# Fitting a helical minibinder to the strands of an SSB domain

An exposed stretch of β-strands poses a mixed chemical problem: a binder has to cover aromatic rings while finding partners for the charged and polar groups beside them. The site on this target, the SSB domain of the single-stranded DNA-binding protein from Fusobacterium nucleatum subsp. nucleatum, set tyrosines and a phenylalanine among lysines, arginines, glutamines and serines. All structures and binding outcomes described here came from computation rather than measurement.

Target sequence: MNLVVLNGRLTRDPELKFGQSGKAYSRFSIAVDRPFQSSSDKNSQTADFINCVAFGKTAEFIGEYFRKGRKILLNGRLQMSQYESEGKKITTYVVIADSVEFGE

Starting minibinder, 92 residues: RRARAANASEAELKAILADYGDEVIDNQTPLDDRAEVMERVLARHGYGPREADELLEAHRDEFLAAFTDFLGIEGQARWLFREIRRRLRAAQ

Co-folded model of the target and the binder:
Amino acid sequence: MNLVVLNGRLTRDPELKFGQSGKAYSRFSIAVDRPFQSSSDKNSQTADFINCVAFGKTAEFIGEYFRKGRKILLNGRLQMSQYESEGKKITTYVVIADSVEFGE
Amino acid sequence: RRARAANASEAELKAILADYGDEVIDNQTPLDDRAEVMERVLARHGYGPREADELLEAHRDEFLAAFTDFLGIEGQARWLFREIRRRLRAAQ
């Protein structure tokens, strides 16, 4: 089972791109509030920033209806990737958004 | 052979990139598996390993631009380009 459910806000306007055949994909990031904050450290980060990708009709919907600051509810899966840059192996994770709704 | 790669039409390159892009989008292909996708697509378009490698070199900027557009990160696009060529050379 690989399931991620997130409720948060877009940190910036989503990127919407189309392949040569017109199929869409979108890259976006959401801020998800942390459930607890240190009462003694006012400089602590209050949210987690989660990188997300959507494909096809989900990507089109996101690009059409979501902008920076808009609340989003999504479910998807965590996808790991590895590549090499400047002699270093880089491991990255992204949430693939399978379904999205407007958040409250 | 080299003449074919150097003379590949804009329409032929677009068809290759469309097939690659469609498979990546339809299957939500992770970065690690995209080099194999491009290798299969190139073979389907009649480019064996040597001819495919020559095509990639002759049209480096077009392939890199397409990969960067999909990935959004230039370092990932450069790595993907190198990985495709590494696989093609190993298959020769």

The binder met the site through helices 2 to 5 and the loop after helix 2. Below, target residues are always labelled as such, and all others belong to the binder.

## Round 1: A18S+D33A

A18S+D33A scored above the starting design and was carried forward. In helix 2, S18 lay against target Q20 as alanine had, adding a hydroxyl that may suit this polar neighbor. Position 33 in helix 3 had no lasting contact before or after, but adjacent D32 now rested against target S81. Neither change could be credited alone.

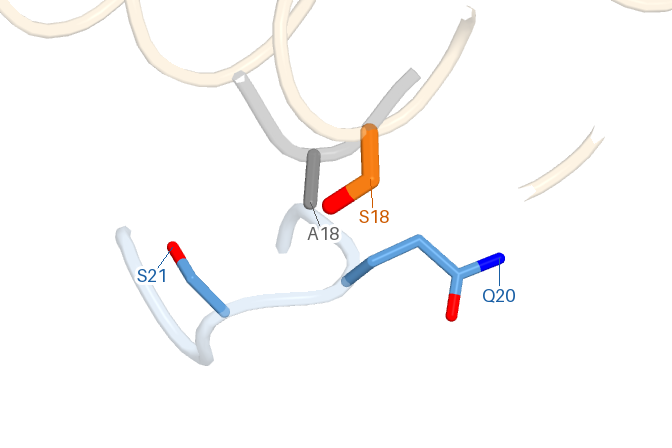
A18S beside target Q20 and S21, with the old side chain in gray, the new one in orange and target residues in blue. The close-ups each come from a single predicted structure, whose polar contacts are dashed; only those that persist from model to model count as bonds in the text.

## Round 2: I16L+T29P

Predicted affinity decreased with I16L+T29P, and the pair was dropped. Position 16 in helix 2 stayed out of the interface, while loop residue 29 only grazed target Q79 in either form. The differences appeared nearby: D22 traded its hydrogen bond to target S21 for bonds to the backbone of that target loop, and packing was lost between D26 and target K23 and between D32 and target S81.

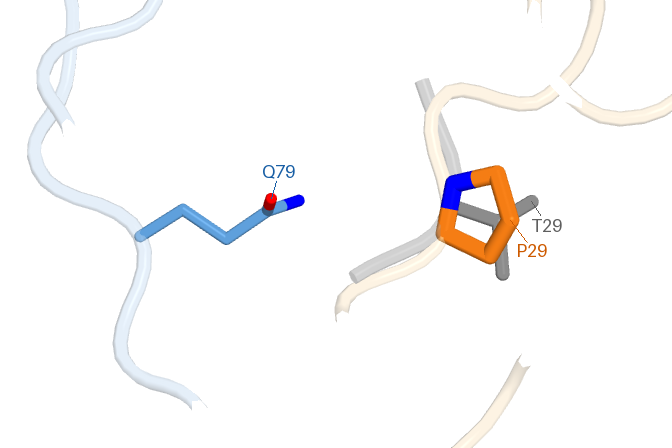
T29P near target Q79.

## Round 3: S18L+D22T+Q28E+D32H

S18L+D22T+Q28E+D32H scored about level with the best design so far and was not kept. In the loop, Q28 had hydrogen-bonded to target R77. E28 formed salt bridges with target K23 and R77 and still lay against target F55, but D26 lost its own bridge to target K23. L18 stayed against target Q20, T22 shifted from target S21 to target G19 and Q20, and H32 gave up the aspartate's contacts with target S81 and Q82. Gains and losses may have cancelled.

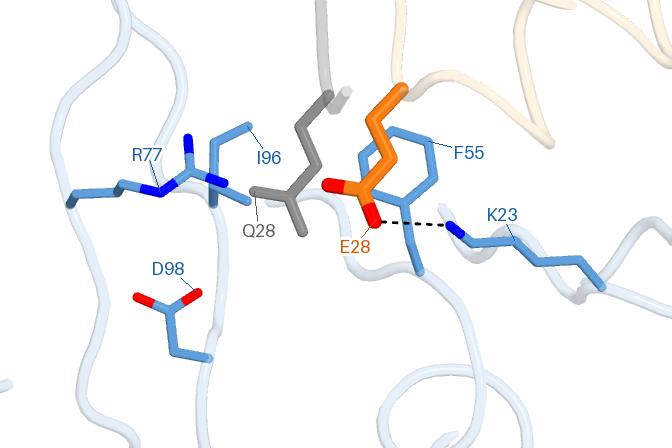
Q28E among target K23, F55 and R77.

## Round 4: P30V+F70V

P30V+F70V was computed to be strongly unfavorable and was discarded. Loop residue P30 had rested against target Q79, and F70 in helix 4 against target Y25. The variant could not be placed reliably, so its contacts were unknown. Valine supplies neither proline's backbone restraint nor an aromatic ring, and either loss could have mattered.

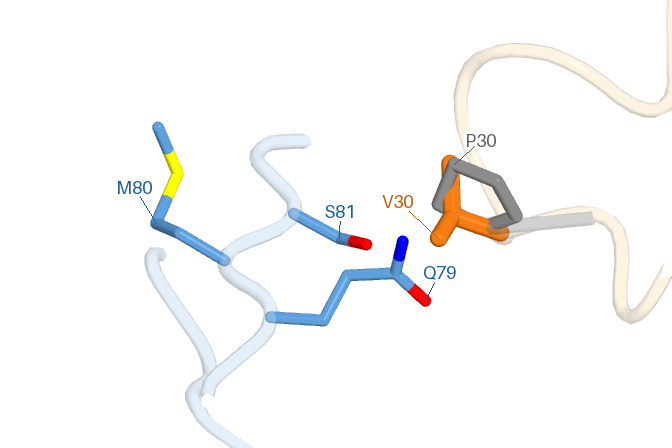
P30V beside target Q79, M80 and S81.

## Round 5: I25T+L31S+D32L+Q76M

The predicted effect of I25T+L31S+D32L+Q76M was sharply negative, and the set was rejected. I25 had nestled among target K23, Y25 and F55, L31 and Q76 had met target Y83, and D32 had hydrogen-bonded to the backbone of target Q82. No dependable arrangement emerged for the variant. Removing nonpolar surface from beside the rings was a plausible cause, though the changes could not be separated.

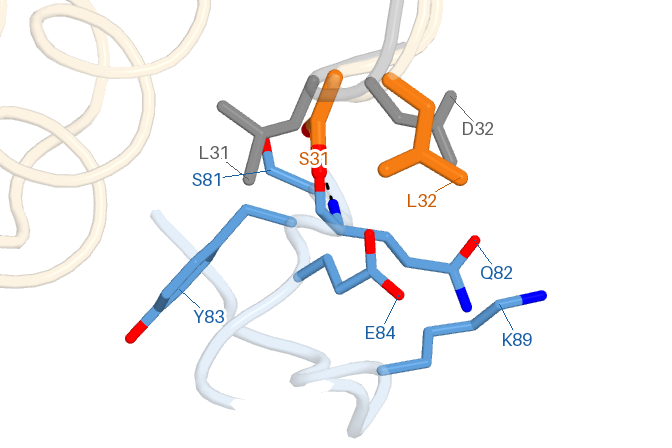
D32L and L31S near target S81, Q82 and Y83, with the old binder laid onto the new pose.

## Round 6: Q28L+Q76R

Q28L+Q76R scored far below the best design so far and was set aside, its binding mode uncertain. Leucine cannot reproduce the side-chain hydrogen bond from Q28 to target R77, and arginine put a long, charged group where helix 5 had met target Y83. Either might have been responsible.

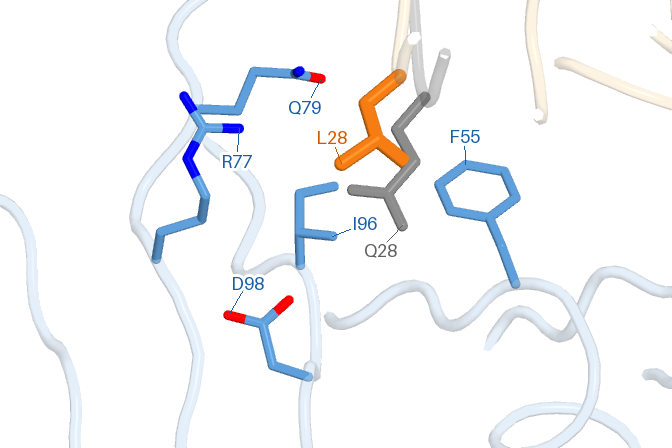
Q28L near target F55, R77 and Q79.

## Round 7: I25W+P30Q

With I25W+P30Q, predicted affinity decreased steeply, and neither change was kept. The modelled complex was too uncertain to interpret. Tryptophan may have been too bulky for the space among target K23, Y25 and F55, while glutamine removed the loop's proline beside target Q79.

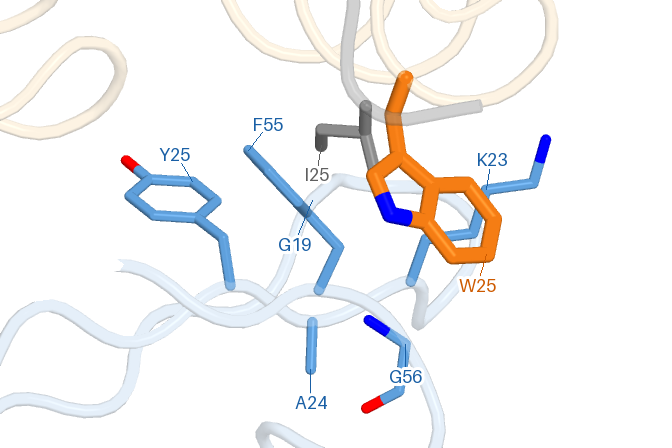
I25W among target K23, A24, Y25 and F55.

## Round 8: L17F+A90R

L17F+A90R was computed to be unfavorable and was dropped. Neither original residue had held a steady contact. F17 in helix 2 merely brushed target Q20, and R90 in helix 5 found no partner. Some new packing appeared elsewhere, but the loss of D69's salt bridge to target K17 and W79's contact with target E84 may have outweighed it.

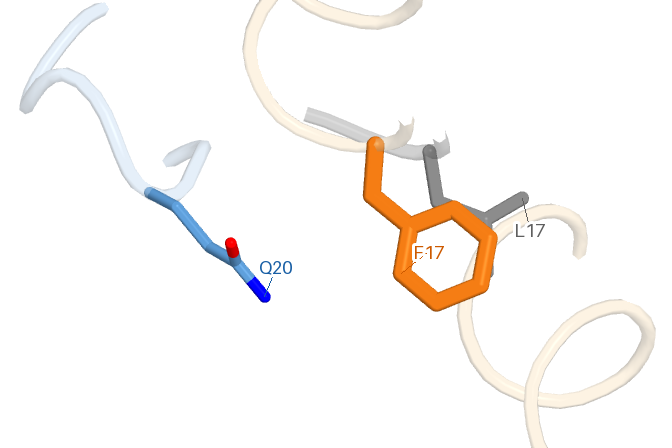
L17F near target Q20.

## Round 9: T29P

On its own, T29P scored below the best design so far and was rejected. Proline, like threonine, only skimmed target Q79. D22 gained a salt bridge to target K23, but as in round 2, D26 no longer lay against that lysine, nor D32 against target S81. The repetition suggested that a proline here bent the loop enough to disturb the helices on either side.

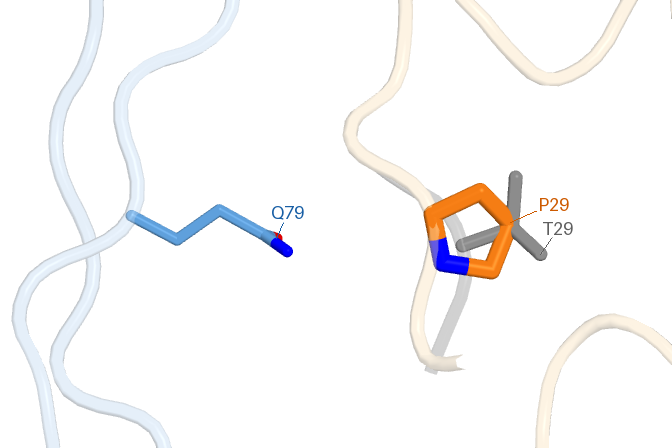
T29P beside target Q79.

## Round 10: D26W

The predicted effect of D26W was strongly negative, so aspartate stayed. D26 in helix 2 had lain along target K23 and formed a salt bridge with it, whereas the variant had no trustworthy placement. Lost charge pairing, added bulk or both probably explained the result.

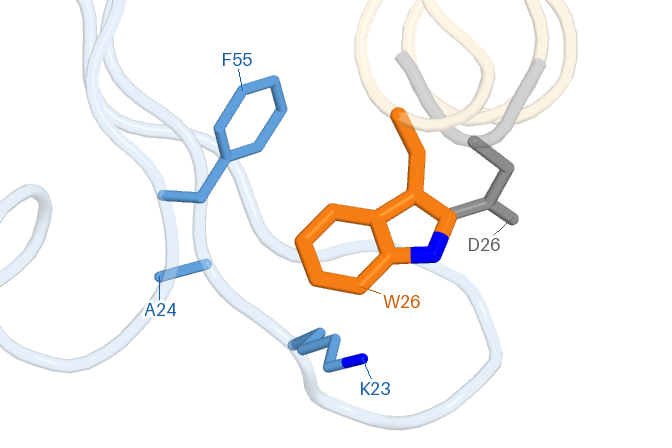
D26W near target K23, A24 and F55, with the old binder superimposed on the new pose.

## Round 11: S18Y+W79L

S18Y+W79L was computed to be highly unfavorable and was discarded. S18 had touched target Q20, and W79 in helix 5 had covered target Y83 and E84. With no reliable complex to inspect, crowding by tyrosine and loss of the broad indole ring both remained possible causes.

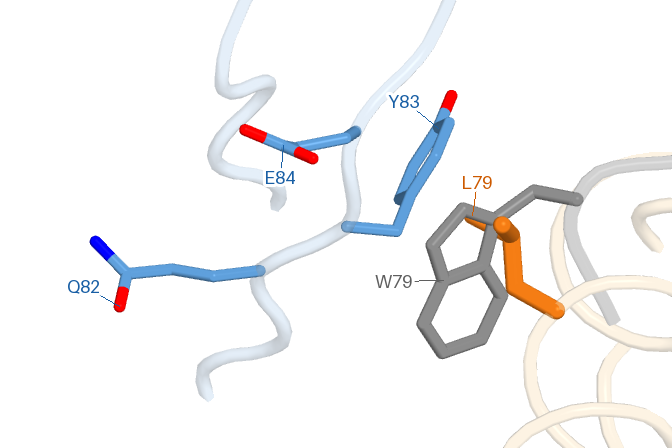
W79L beside target Q82, Y83 and E84.

## Round 12: P30T

Predicted affinity decreased greatly with P30T, and proline was retained. Its contact had been with target Q79, and the threonine variant could not be positioned with any certainty. Since the designs with valine or glutamine here also fared badly, proline probably served to shape the loop leading into helix 3. A residue can matter more than its contacts suggest.

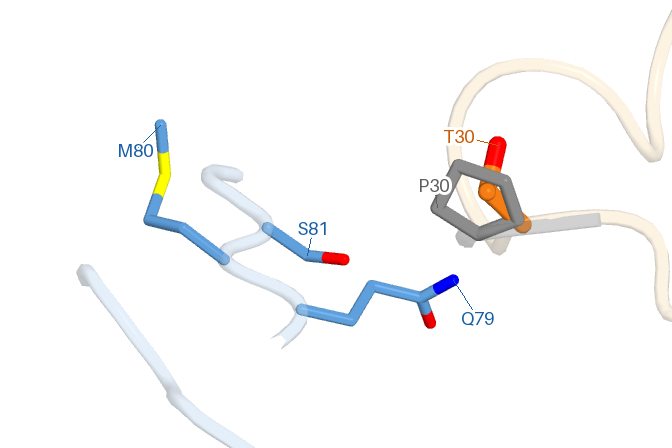
P30T near target Q79, M80 and S81.

## Round 13: A3L+L31A+R78E+A91R

The predicted effect of A3L+L31A+R78E+A91R was roughly neutral, and the set was not adopted. Positions 3, 78 and 91 lay outside the interface. A31 lost the leucine's contact with target Y83 and its backbone hydrogen bond to target S81. New hydrogen bonds, from Q76 to target S81 and from R82 to the backbone of target E84, may have compensated.

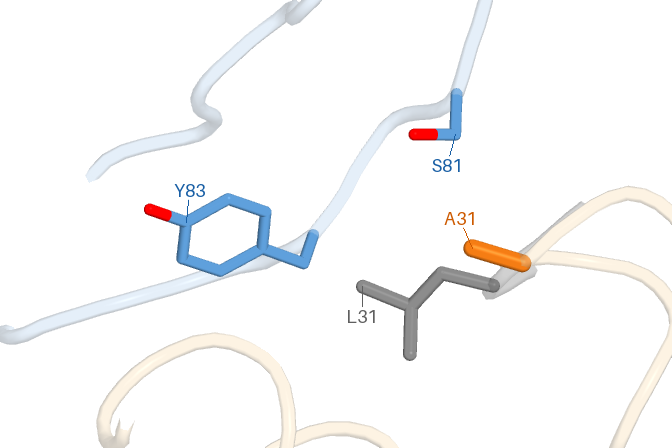
L31A beside target S81 and Y83.

## Round 14: W79I

W79I scored far below the best design so far and was rejected. Tryptophan's packing against target Y83 and E84 gave way to an ill-defined complex. Together with round 11, this suggested that a smaller aliphatic side chain could not replace the flat aromatic surface.

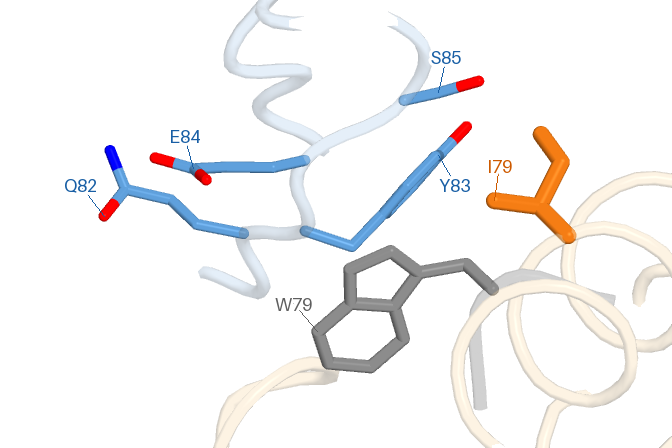
W79I near target Y83, E84 and S85.

## Round 15: K14R+G21L+I73N+G75P

Predicted affinity increased with K14R+G21L+I73N+G75P, and the whole set was carried forward. None of these positions had held a steady contact before. In helix 2, R14 now reached target Q20 and L21 lay against target G19, where the lack of a side chain leaves the backbone accessible. Loop residue N73 and P75 in helix 5 brushed target Y83, and R82 hydrogen-bonded to the backbone of target E84. The wider interface probably helped, though no single change was isolated.

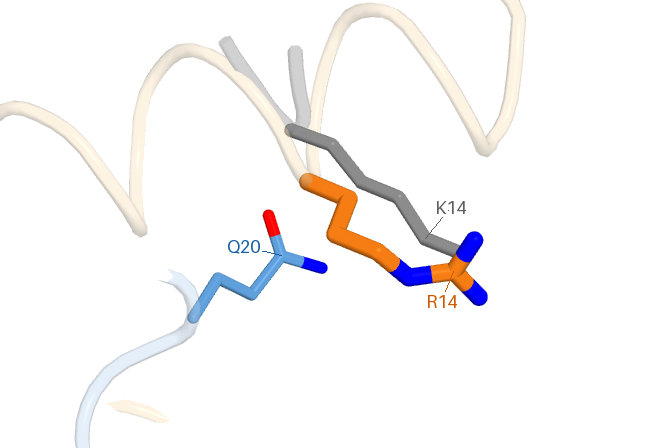
K14R beside target Q20.

## Round 16: R14T+G72E

R14T+G72E was computed to be unfavorable and was dropped. T14 lost the arginine's contact with target Q20. Loop residue E72, replacing a glycine that had grazed target R27, formed a salt bridge with target R12 but also sat near the like charge of target E15. Meanwhile I25 slipped off target F55. Repulsion and lost packing may have cost more than the bridge returned.

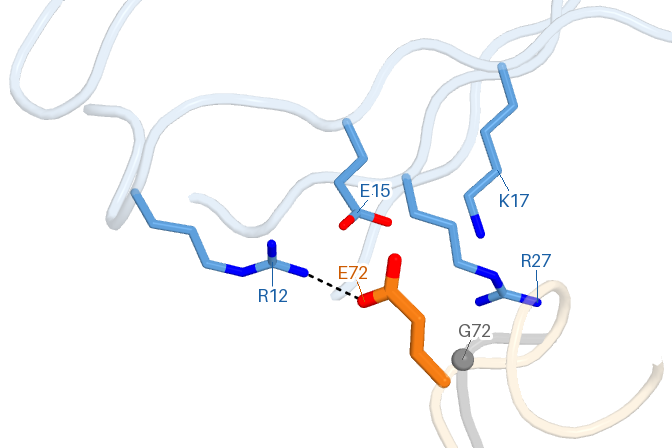
G72E among target R12, E15, K17 and R27.

## Round 17: Q76M

The predicted effect of Q76M was positive, and it was kept. Methionine lay against target Y83 as glutamine had, and its flexible, nonpolar thioether probably suited the ring better than an amide. L31 gained packing against target S81, although D32 lost its own, and backbone hydrogen bonds from Q28 and L31 disappeared. The same change had been part of round 5, showing how a combination can mask a useful substitution.

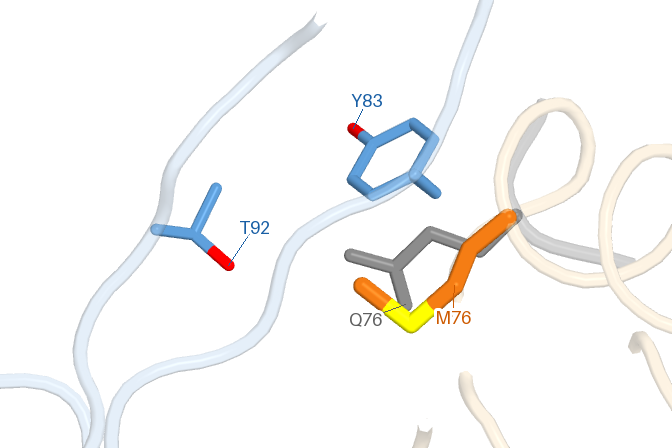
Q76M near target Y83 and T92.

## Round 18: Q28E+P30T+N73W+M76I

Q28E+P30T+N73W+M76I scored far below the best design so far and was discarded. Q28 had engaged target F55 and R77, M76 had pressed against target Y83, and P30 and N73 had made only light contact. The new interface could not be modelled with confidence. P30T was the leading suspect, given round 12, but the others may have contributed.

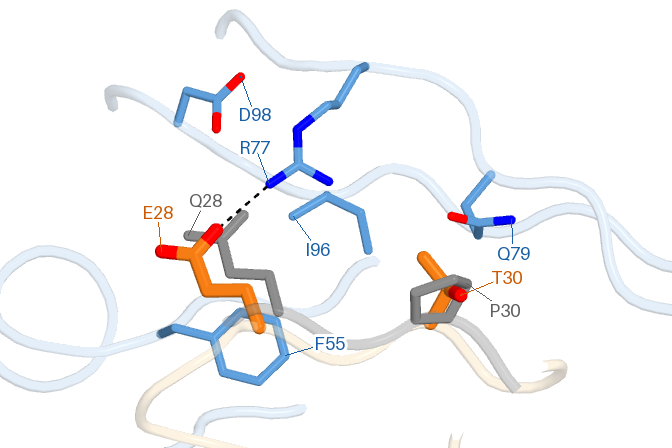
Q28E and P30T near target F55, R77 and Q79.

## The resulting design

The best design overall came from round 17 and carried K14R+A18S+G21L+D33A+I73N+G75P+Q76M. It scored far above the start, and its interface was predicted with moderate confidence.

Final sequence: RRARAANASEAELRAILSDYLDEVIDNQTPLDARAEVMERVLARHGYGPREADELLEAHRDEFLAAFTDFLGNEPMARWLFREIRRRLRAAQ

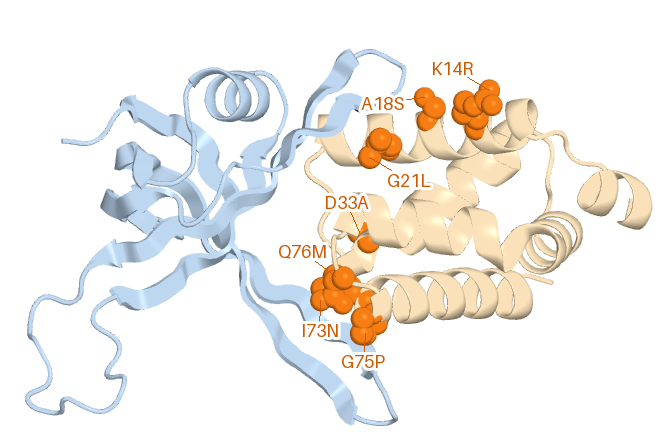
The whole final complex, with the target in pale blue, the binder in pale orange and side chains that differ from the start as orange spheres.

## What this target wants from a binder

The predictions favored nonpolar cover for the target's rings: L21, I25 and F70 around target Y25, I25 also on target F55, and L31, M76 and W79 around target Y83. Single changes supported a large aromatic at position 79 and methionine over glutamine at 76, while position 31 seemed more forgiving.

Around these patches, the favored designs kept polar partners: acidic D26 and D69 for target K23 and K17, D22 for target S21, and a hydrogen-bond acceptor at position 28 for target R77. They also kept proline at position 30.

The predictions argued against proline at 29, tryptophan in place of D26, and aliphatic replacements for W79. More tentatively, they disfavored a polar or very bulky residue at 25 and an acid at 72, close to target E15.